# Tuning a nanobody against a bacterial four-helix bundle

The starting design was a 118-residue nanobody set against a bacterial ClbS/DfsB family four-helix bundle protein. All structures and outcomes here come from computer prediction, with no assay behind them.

Target: MTPKNKDELISEIKKHFTTLRKDLEIFPAQLANRKQLEGQIKDTKASVNNLISYLIGRGDLVLKWERNFETPEELQLPEIGFKWNELGNLAQKFYKDYDHLDFSTLKALLRENNISIIKMLENHTNKELYEKARYTKRTFGRLVQLNTSSPYKNIRSRIRKYLKNTDTKK

Starting nanobody: QVQLQESGGGLVQAGGSLRLSCAASGTISNFFSTGWYRQAPGKEREFVATIFRSGIAGYADSVKGRFTISRDNAKNTVYLQMNSLKPEDTAVYYCAVKESQFSSDFYWGQGTQVTVSS

The two are predicted to dock like this:
């Protein structure tokens, strides 16, 4: 399940995006903006729209880092103004960046985000992605996986749990 | 720096139509998004519509089916076609640009007044 090379990475991203997209297609749009799921910050609530915005934001991070592929030392990680122990606050920024958009628009943007990431990866060699650490102690391929397929899988699981609980209460 | 100029505002009867235009100093097809926000007196600025570089359009619920956003790359202009106008659409309408998906802020125009009389 943890990809070890470029081909496995692309396959894993496509697989988990496909399953997430199928679940989003059947998700009731009228529930998408209700803040009834656990947020990224303790004691906060998030909506499915917030979680989609979070996924778009995570994908945007790796696309932004890739713009500095040849100059990784010039990046401030994970993002300007945020430390690695502030990822909950960064999630709140991603929620705010997209909070004016509805469910159908957010789903379309997430699909474009996924396509952009796949195209970016196709333009890199396996050596560039997996044979050398970049930006951190991890390879760039590992960083992409942690910001794409892993959160796709996690968010899908949370959406399915939410629907199960909501169906039994109605 | 991106500079934006709105035009096409005015006074119109309820049920009428107006077309707003937003011209930009940069190449409008290269911006991540170009859109419209509005602000009525004493209220917060609210989202109306946006068009992304890819052509995806998004709308606020209050305007869906009545407003259409479009982009004309040859004229370097984004339009907001507003049909079936209601008095509650009365506001200053602002063009807003997000230059890149990585940008944190919008560039804003000066606004154009739309007044819908009953």
């Amino acid at each position: 399940m943890t990809p070890k090379n470029k081909d496995e990475l692309i396959s894993e991203i496509k697989k988990h995006f496909t399953t997430l997209r199928k679940d989003l297609e059947i998700f009731p749009a009228q529930l998408a903006n209700r803040k009834q799921l656990e947020g990224q910050i303790k004691d906060t609530k998030a909506s499915v729209n917030n979680l989609i915005s979070y996924l778009i934001g995570r994908g945007d991070l790796v696309l932004k880092w890739e713009r500095n592929f040849e100059t990784p030392e010039e990046l401030q990680l994970p993002e300007i103004g945020f430390k690695w122990n502030e990822l909950g606050n960064l999630a709140q920024k991603f929620y705010k960046d997209y909070d004016h958009l509805d469910f159908s628009t957010l789903k379309a943007l997430l699909r474009e985000n996924n396509i952009s990431i796949i195209k970016m990866l196709e333009n890199h060699t396996n050596k560039e992605l997996y044979e050398k650490a970049r930006y951190t102690k991890r390879t760039f391929g590992r960083l992409v996986q942690l910001n794409t397929s892993s959160p796709y899988k996690n968010i899908r699981s949370r959406i399915r749990k939410y629907l199960k609980n909501t169906d039994t209460k109605k | 720096q991106v500079q934006l100029q709105e035009s096409g505002g005015g006074l119109v009867q309820a049920g009428g139509s107006l077309r707003l235009s937003c011209a930009a100093s940069g190449t409008i097809s290269n911006f991540f998004s170009t859109g419209w926000y509005r602000q009525a007196p004493g209220k917060e600025r609210e989202f109306v519509a946006t068009i992304f570089r890819s052509g995806i359009a998004g709308y606020a619920d209050s305007v869906k089916g009545r407003f259409t956003i479009s982009r004309d790359n040859a004229k370097n202009t984004v339009y907001l076609q507003m049909n079936s106008l209601k008095p509650e659409d009365t506001a200053v309408y602002y063009c807003a640009v997000k230059e890149s998906q990585f940008s944190s802020d919008f560039y804003w125009g000066q606004g154009t007044q739309v007044t819908v009389s009953s």

Numbering runs sequentially along each chain, without an antibody scheme. In CDR2, F52 lay against target L101 and L109, S54 hydrogen-bonded to target E112, and I56 rested on target A108 and E112. CDR3's F102 covered target D60, L63, K64 and R67. From the framework, F47 met target H100, while the binder's own K64 formed a salt bridge with target D102, which also lay near the like-charged binder D61.

Every mutation was made in the binder, on the best design so far, called the incumbent.

## 1. F52→Y

With F52→Y, predicted affinity fell sharply. The phenylalanine had nestled against target L101 and L109. Tyrosine kept L101 but left L109, meeting target Y98 and hydrogen-bonding to the backbone of D97 as the pose shifted. A hydroxyl probably suited this leucine patch poorly, even with a bonding partner available.

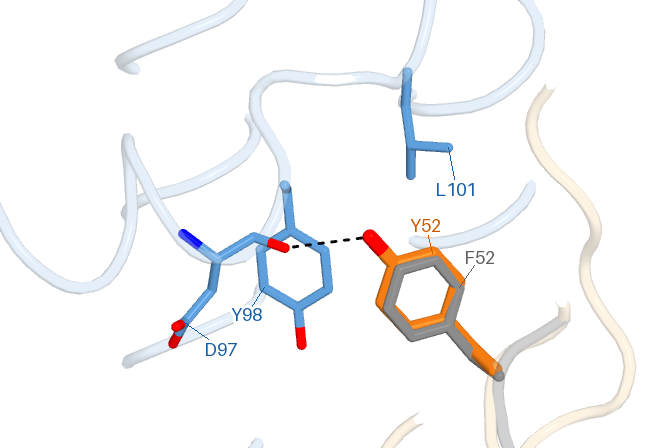
F52→Y near target D97, Y98 and L101, with the old binder overlaid on the new pose, the old side chain gray, the new one orange and target residues blue. Only one of the repeated predictions is pictured each time, with dashes for its possible hydrogen bonds; the text follows the consensus of the predictions, so the two can differ.

## 2. F52→E, Y59→H, F102→K

This candidate was expected to be a much weaker binder. It could not be placed reliably, so its contacts were unknown. Two aromatic rings had become charged side chains, one beside the target's leucines and one beside its positive K64 and R67. Either could have hurt, and the change at the peripheral Y59 could not be excluded.

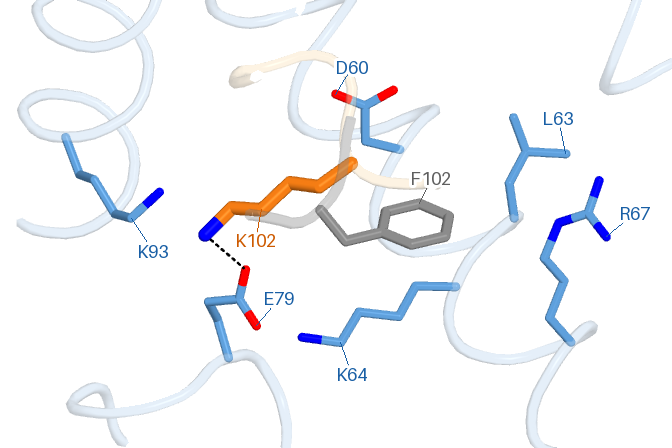
F102→K with target D60, L63, K64 and R67.

## 3. T50→M, G58→N

These CDR2 mutations were predicted to be very harmful. Binder T50 and G58 had only grazed target L101 and T105, respectively. M50 merely brushed target H100, but N58 lay against L101 and hydrogen-bonded to T105 and the D102 backbone. Binder I56 lost target E112. The added bonds did not explain the drop, though larger side chains may have strained the loop.

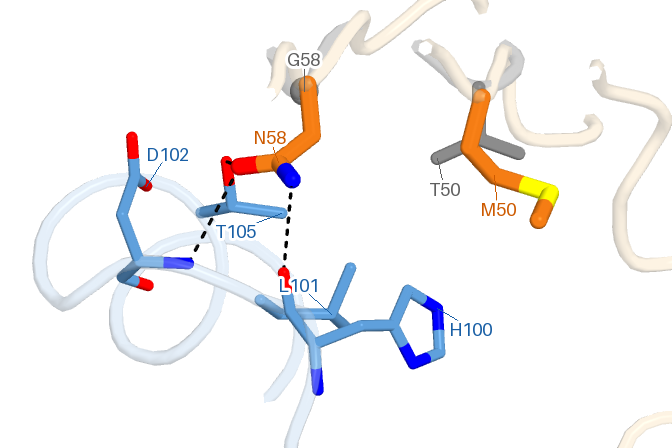
G58→N and T50→M beside target H100, L101, D102 and T105.

## 4. F52→G, S54→Y, Y59→W

Predicted affinity dropped steeply for this trio, and the nanobody adopted a different pose. G52 had no ring to cover target L101 and L109. Y54 lay along target E112, I115 and K119, with a backbone hydrogen bond to E112, while W59 only skimmed target S104. Losing F52 was a plausible cause, but was not tested separately.

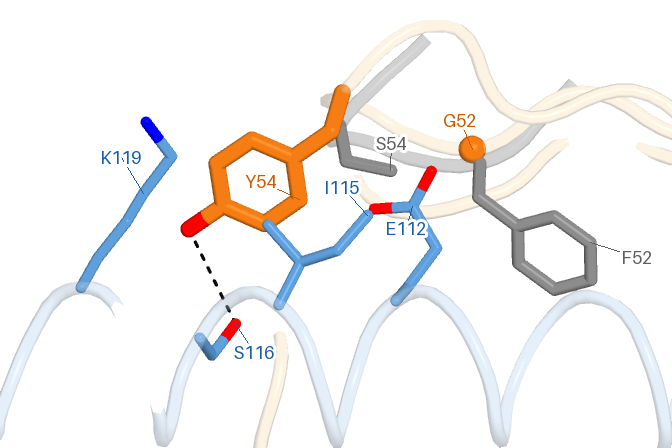
S54→Y and F52→G near target E112, I115 and K119, with the old binder overlaid on the new pose.

## 5. F52→M, Y59→K

The pair was predicted to bind far more weakly, and no trustworthy pose emerged. Methionine is hydrophobic, but may have been too flexible to replace a flat ring on the target's leucines. The lysine, replacing a tyrosine at the edge of target D102, could also have been responsible.

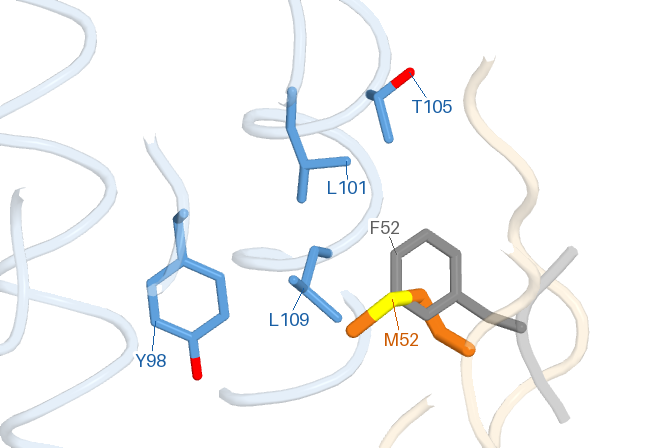
F52→M with target Y98, L101, T105 and L109.

## 6. Q101→P

Q101→P was predicted to be harmless, with no real gain, so the incumbent stayed. The CDR3 glutamine had lightly touched target D60, L63 and Y98, whereas proline settled against D60. Binder F32 gained target Y98 while F102 lost target L63 and R67, changes that may have offset each other.

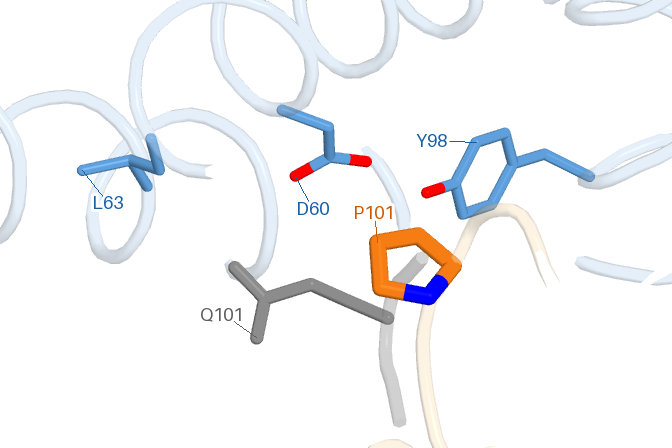
Q101→P beside target D60, L63 and Y98.

## 7. S54→D, G58→A

A far weaker binder was expected from these mutations, which left the binding mode unresolved. Aspartate put a negative charge where serine had bonded to the negative target E112, suggesting repulsion. Alanine also removed the flexibility of a glycine next to target T105.

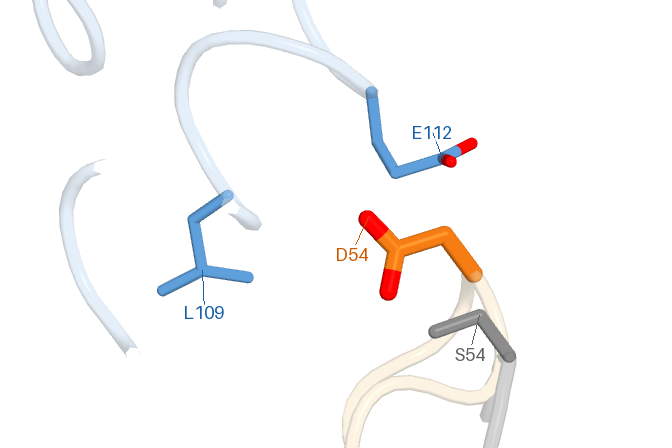
S54→D near target L109 and E112.

## 8. I56→V

Predicted affinity rose with I56→V, making this candidate the incumbent. Isoleucine had rested on target A108 and E112, whereas valine, one carbon smaller, sat on A108 and L109. The pose shifted, bringing binder F32 onto target Y98 and S54 against E112. The smaller group probably seated CDR2 better, even though binder F102 lost target L63 and R67, and binder R53 approached the like-charged R67.

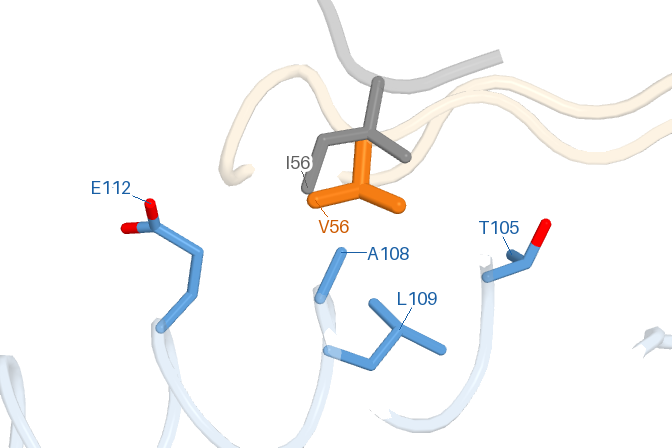
I56→V with target T105, A108, L109 and E112.

## 9. S54→L, Y59→R, K98→R

Together these were predicted to weaken binding greatly. L54 lay against target E112 as serine had, R59 found no lasting partner, and R98 only brushed target D97 and Y98. The pose moved, and binder V56 lost target L109. A bulky nonpolar group beside a glutamate may have been unfavorable, but the contacts identified no clear cause.

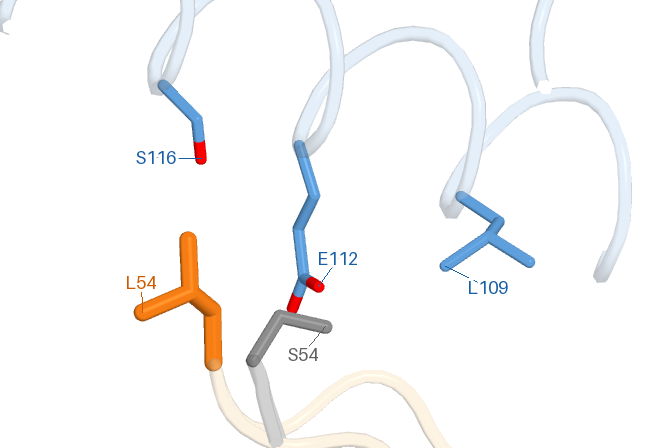
S54→L near target L109, E112 and S116.

## 10. F32→Y, F106→Y

This candidate was expected to be a stronger binder and became the incumbent. In CDR1, F32 had simply leaned on target Y98, while tyrosine's hydroxyl allowed hydrogen bonds to both Y98 and D60. Binder F47 also gained target L101. Position 106 had no stable contact before or after, so Y32 was the likelier contributor, although it was not tested alone.

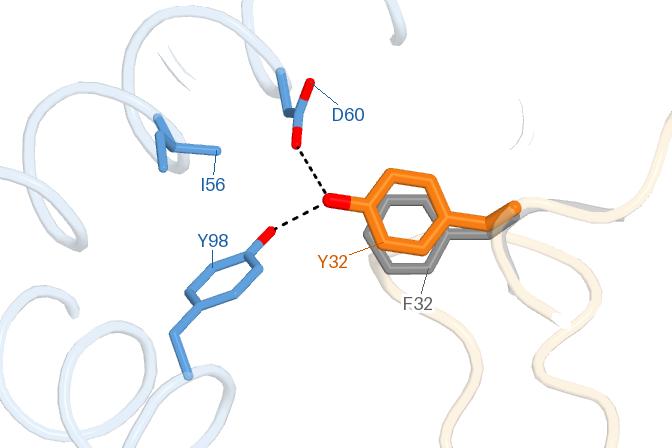
F32→Y with target I56, D60 and Y98.

## 11. S33→E, A57→I, K98→R

The three mutations were predicted to be helpful, and all were carried forward. Binder S33 had lacked a partner, but the longer glutamate hydrogen-bonded to target H100. K98 had grazed target D97, whereas arginine lay against it and formed a salt bridge. Position 57 remained marginal to target T105.

Elsewhere, binder Q101 bonded to target D60 as Y32 let go of it, and F102 regained target L63 and R67. The new polar pairings plausibly helped, but R98 had also appeared in candidate 9, so it was no guarantee of improvement.

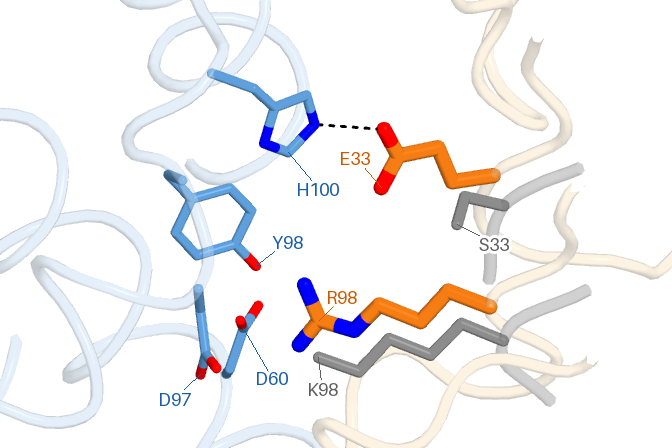
K98→R and S33→E beside target D97, Y98 and H100.

## 12. E33→D, Y59→R, R98→K

Predicted affinity fell with this set. Aspartate kept the charge at position 33 but lost target H100, probably for lack of reach. Lysine gave up the salt bridge to target D97, and R59, like the tyrosine, hardly met target D102. Hydrogen bonds from binder Q101 to target D60 and from S104 to D97 also disappeared.

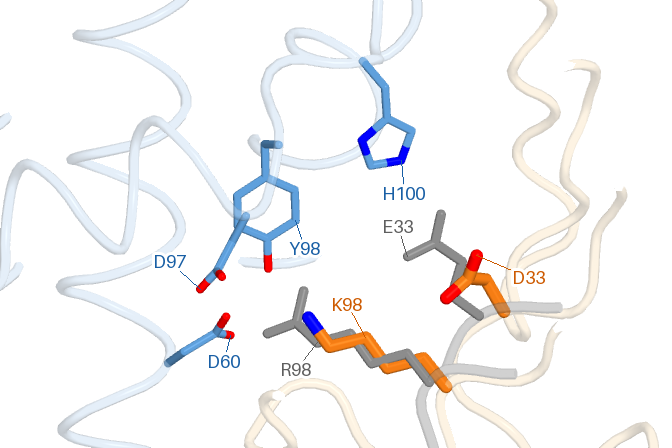
R98→K and E33→D with target D97, Y98 and H100.

## 13. Y32→G, Q101→R, S104→G

This combination was predicted to bind much more weakly. G32 lost the ring contact and hydrogen bond with target Y98, and G104 lost serine's bonds to target K93 and D97. R101 formed salt bridges with target D60 and E112, but these apparently could not make up for the two missing side chains.

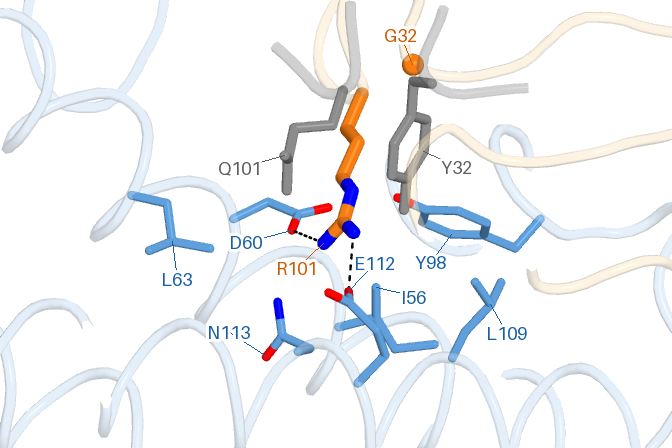
Q101→R and Y32→G near target D60, Y98 and E112.

## 14. S104→A, Y106→R

Predicted affinity held about level, and the incumbent remained. Alanine rested on target D97 without serine's hydrogen bonds to K93 and D97, and R106 stayed at the fringe of target H100. Binder R98 traded its D97 salt bridge for a hydrogen bond to target Y98. The polar contacts around D97 therefore seemed replaceable.

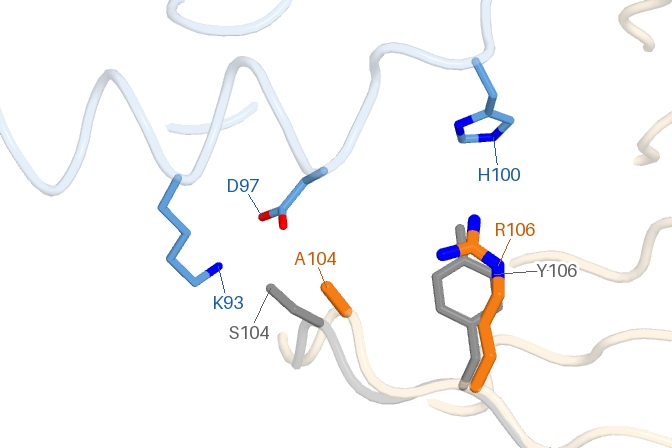
S104→A and Y106→R beside target K93, D97 and H100.

## 15. R98→K, Q101→P, S104→T

These CDR3 mutations were predicted to be harmless overall, but did not displace the incumbent. This time K98 kept the salt bridge with target D97, despite lying near the positive target K93. P101 still touched target D60, whose hydrogen bond passed to binder Y32, and T104 lost serine's contacts. Lysine's tolerance here hinted that candidate 12 had suffered more from its other mutations.

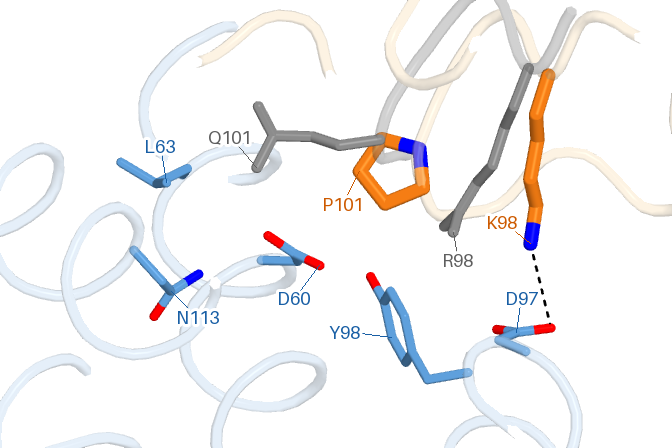
Q101→P and R98→K with target D60, L63 and D97.

## 16. E33→Q, R98→L, F102→S

A large loss of affinity was predicted for this candidate. Neutral Q33 only skimmed target H100, and L98 could not pair with target D97. S102 hydrogen-bonded to target K64 but no longer covered L63 and R67. Binder Q101 and S104 lost their hydrogen bonds too, so the damage may have been cumulative.

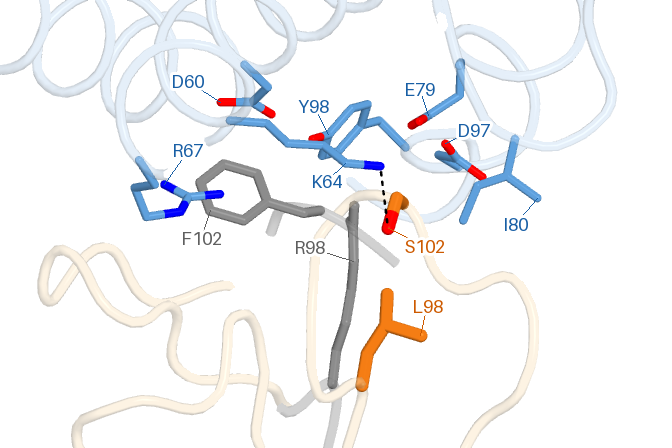
F102→S and R98→L near target K64, R67, D97 and Y98.

## 17. N30→R

N30→R left predicted affinity essentially unchanged and was not kept. Neither side chain at this CDR1 position made lasting contact with the target, so the added charge probably had little to act on.

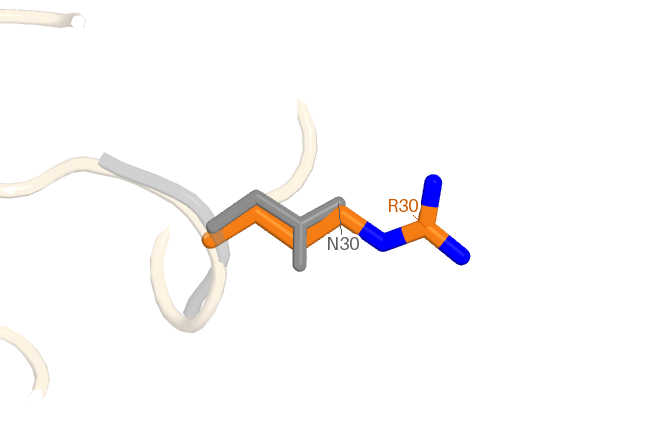
N30→R, with no target residue close enough to be drawn.

## What the target wants

The best design was candidate 11, carrying F32→Y, S33→E, I56→V, A57→I, K98→R and F106→Y. Its interface was confidently modelled, and it was predicted to bind far more tightly than the start.

Final nanobody: QVQLQESGGGLVQAGGSLRLSCAASGTISNFYETGWYRQAPGKEREFVATIFRSGVIGYADSVKGRFTISRDNAKNTVYLQMNSLKPEDTAVYYCAVRESQFSSDYYWGQGTQVTVSS

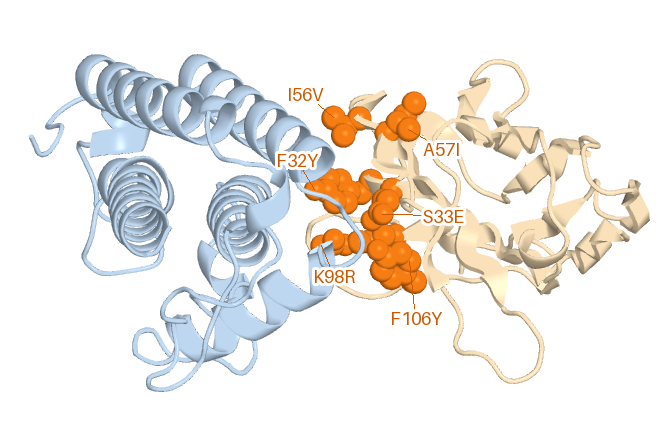
The final complex, with the target pale blue, the binder pale orange and side chains that differ from the start as orange spheres.

The predictions favored a nonpolar core, with binder F52 on target L101 and L109 and a compact V56 on target A108. Those two positions had the clearest evidence, from single mutations. Results from combined mutations also supported binder F102 across target L63, K64 and R67, Y32 against target Y98, a long acidic E33 reaching target H100, and a positive residue at 98 near target D97. The framework contacts from F47 to target H100 and from binder K64 to target D102 persisted untested. Binder positions 30, 101, 104 and 106 tolerated some substitutions.

The predictions argued against replacing F52, even with tyrosine. They also disfavored bulk or negative charge at binder 54 beside target E112, and replacing G58 or Y59, although those changes always came with others. Extra hydrogen bonds or salt bridges did not rescue candidates that had lost the aromatic contacts at 32, 52 or 102.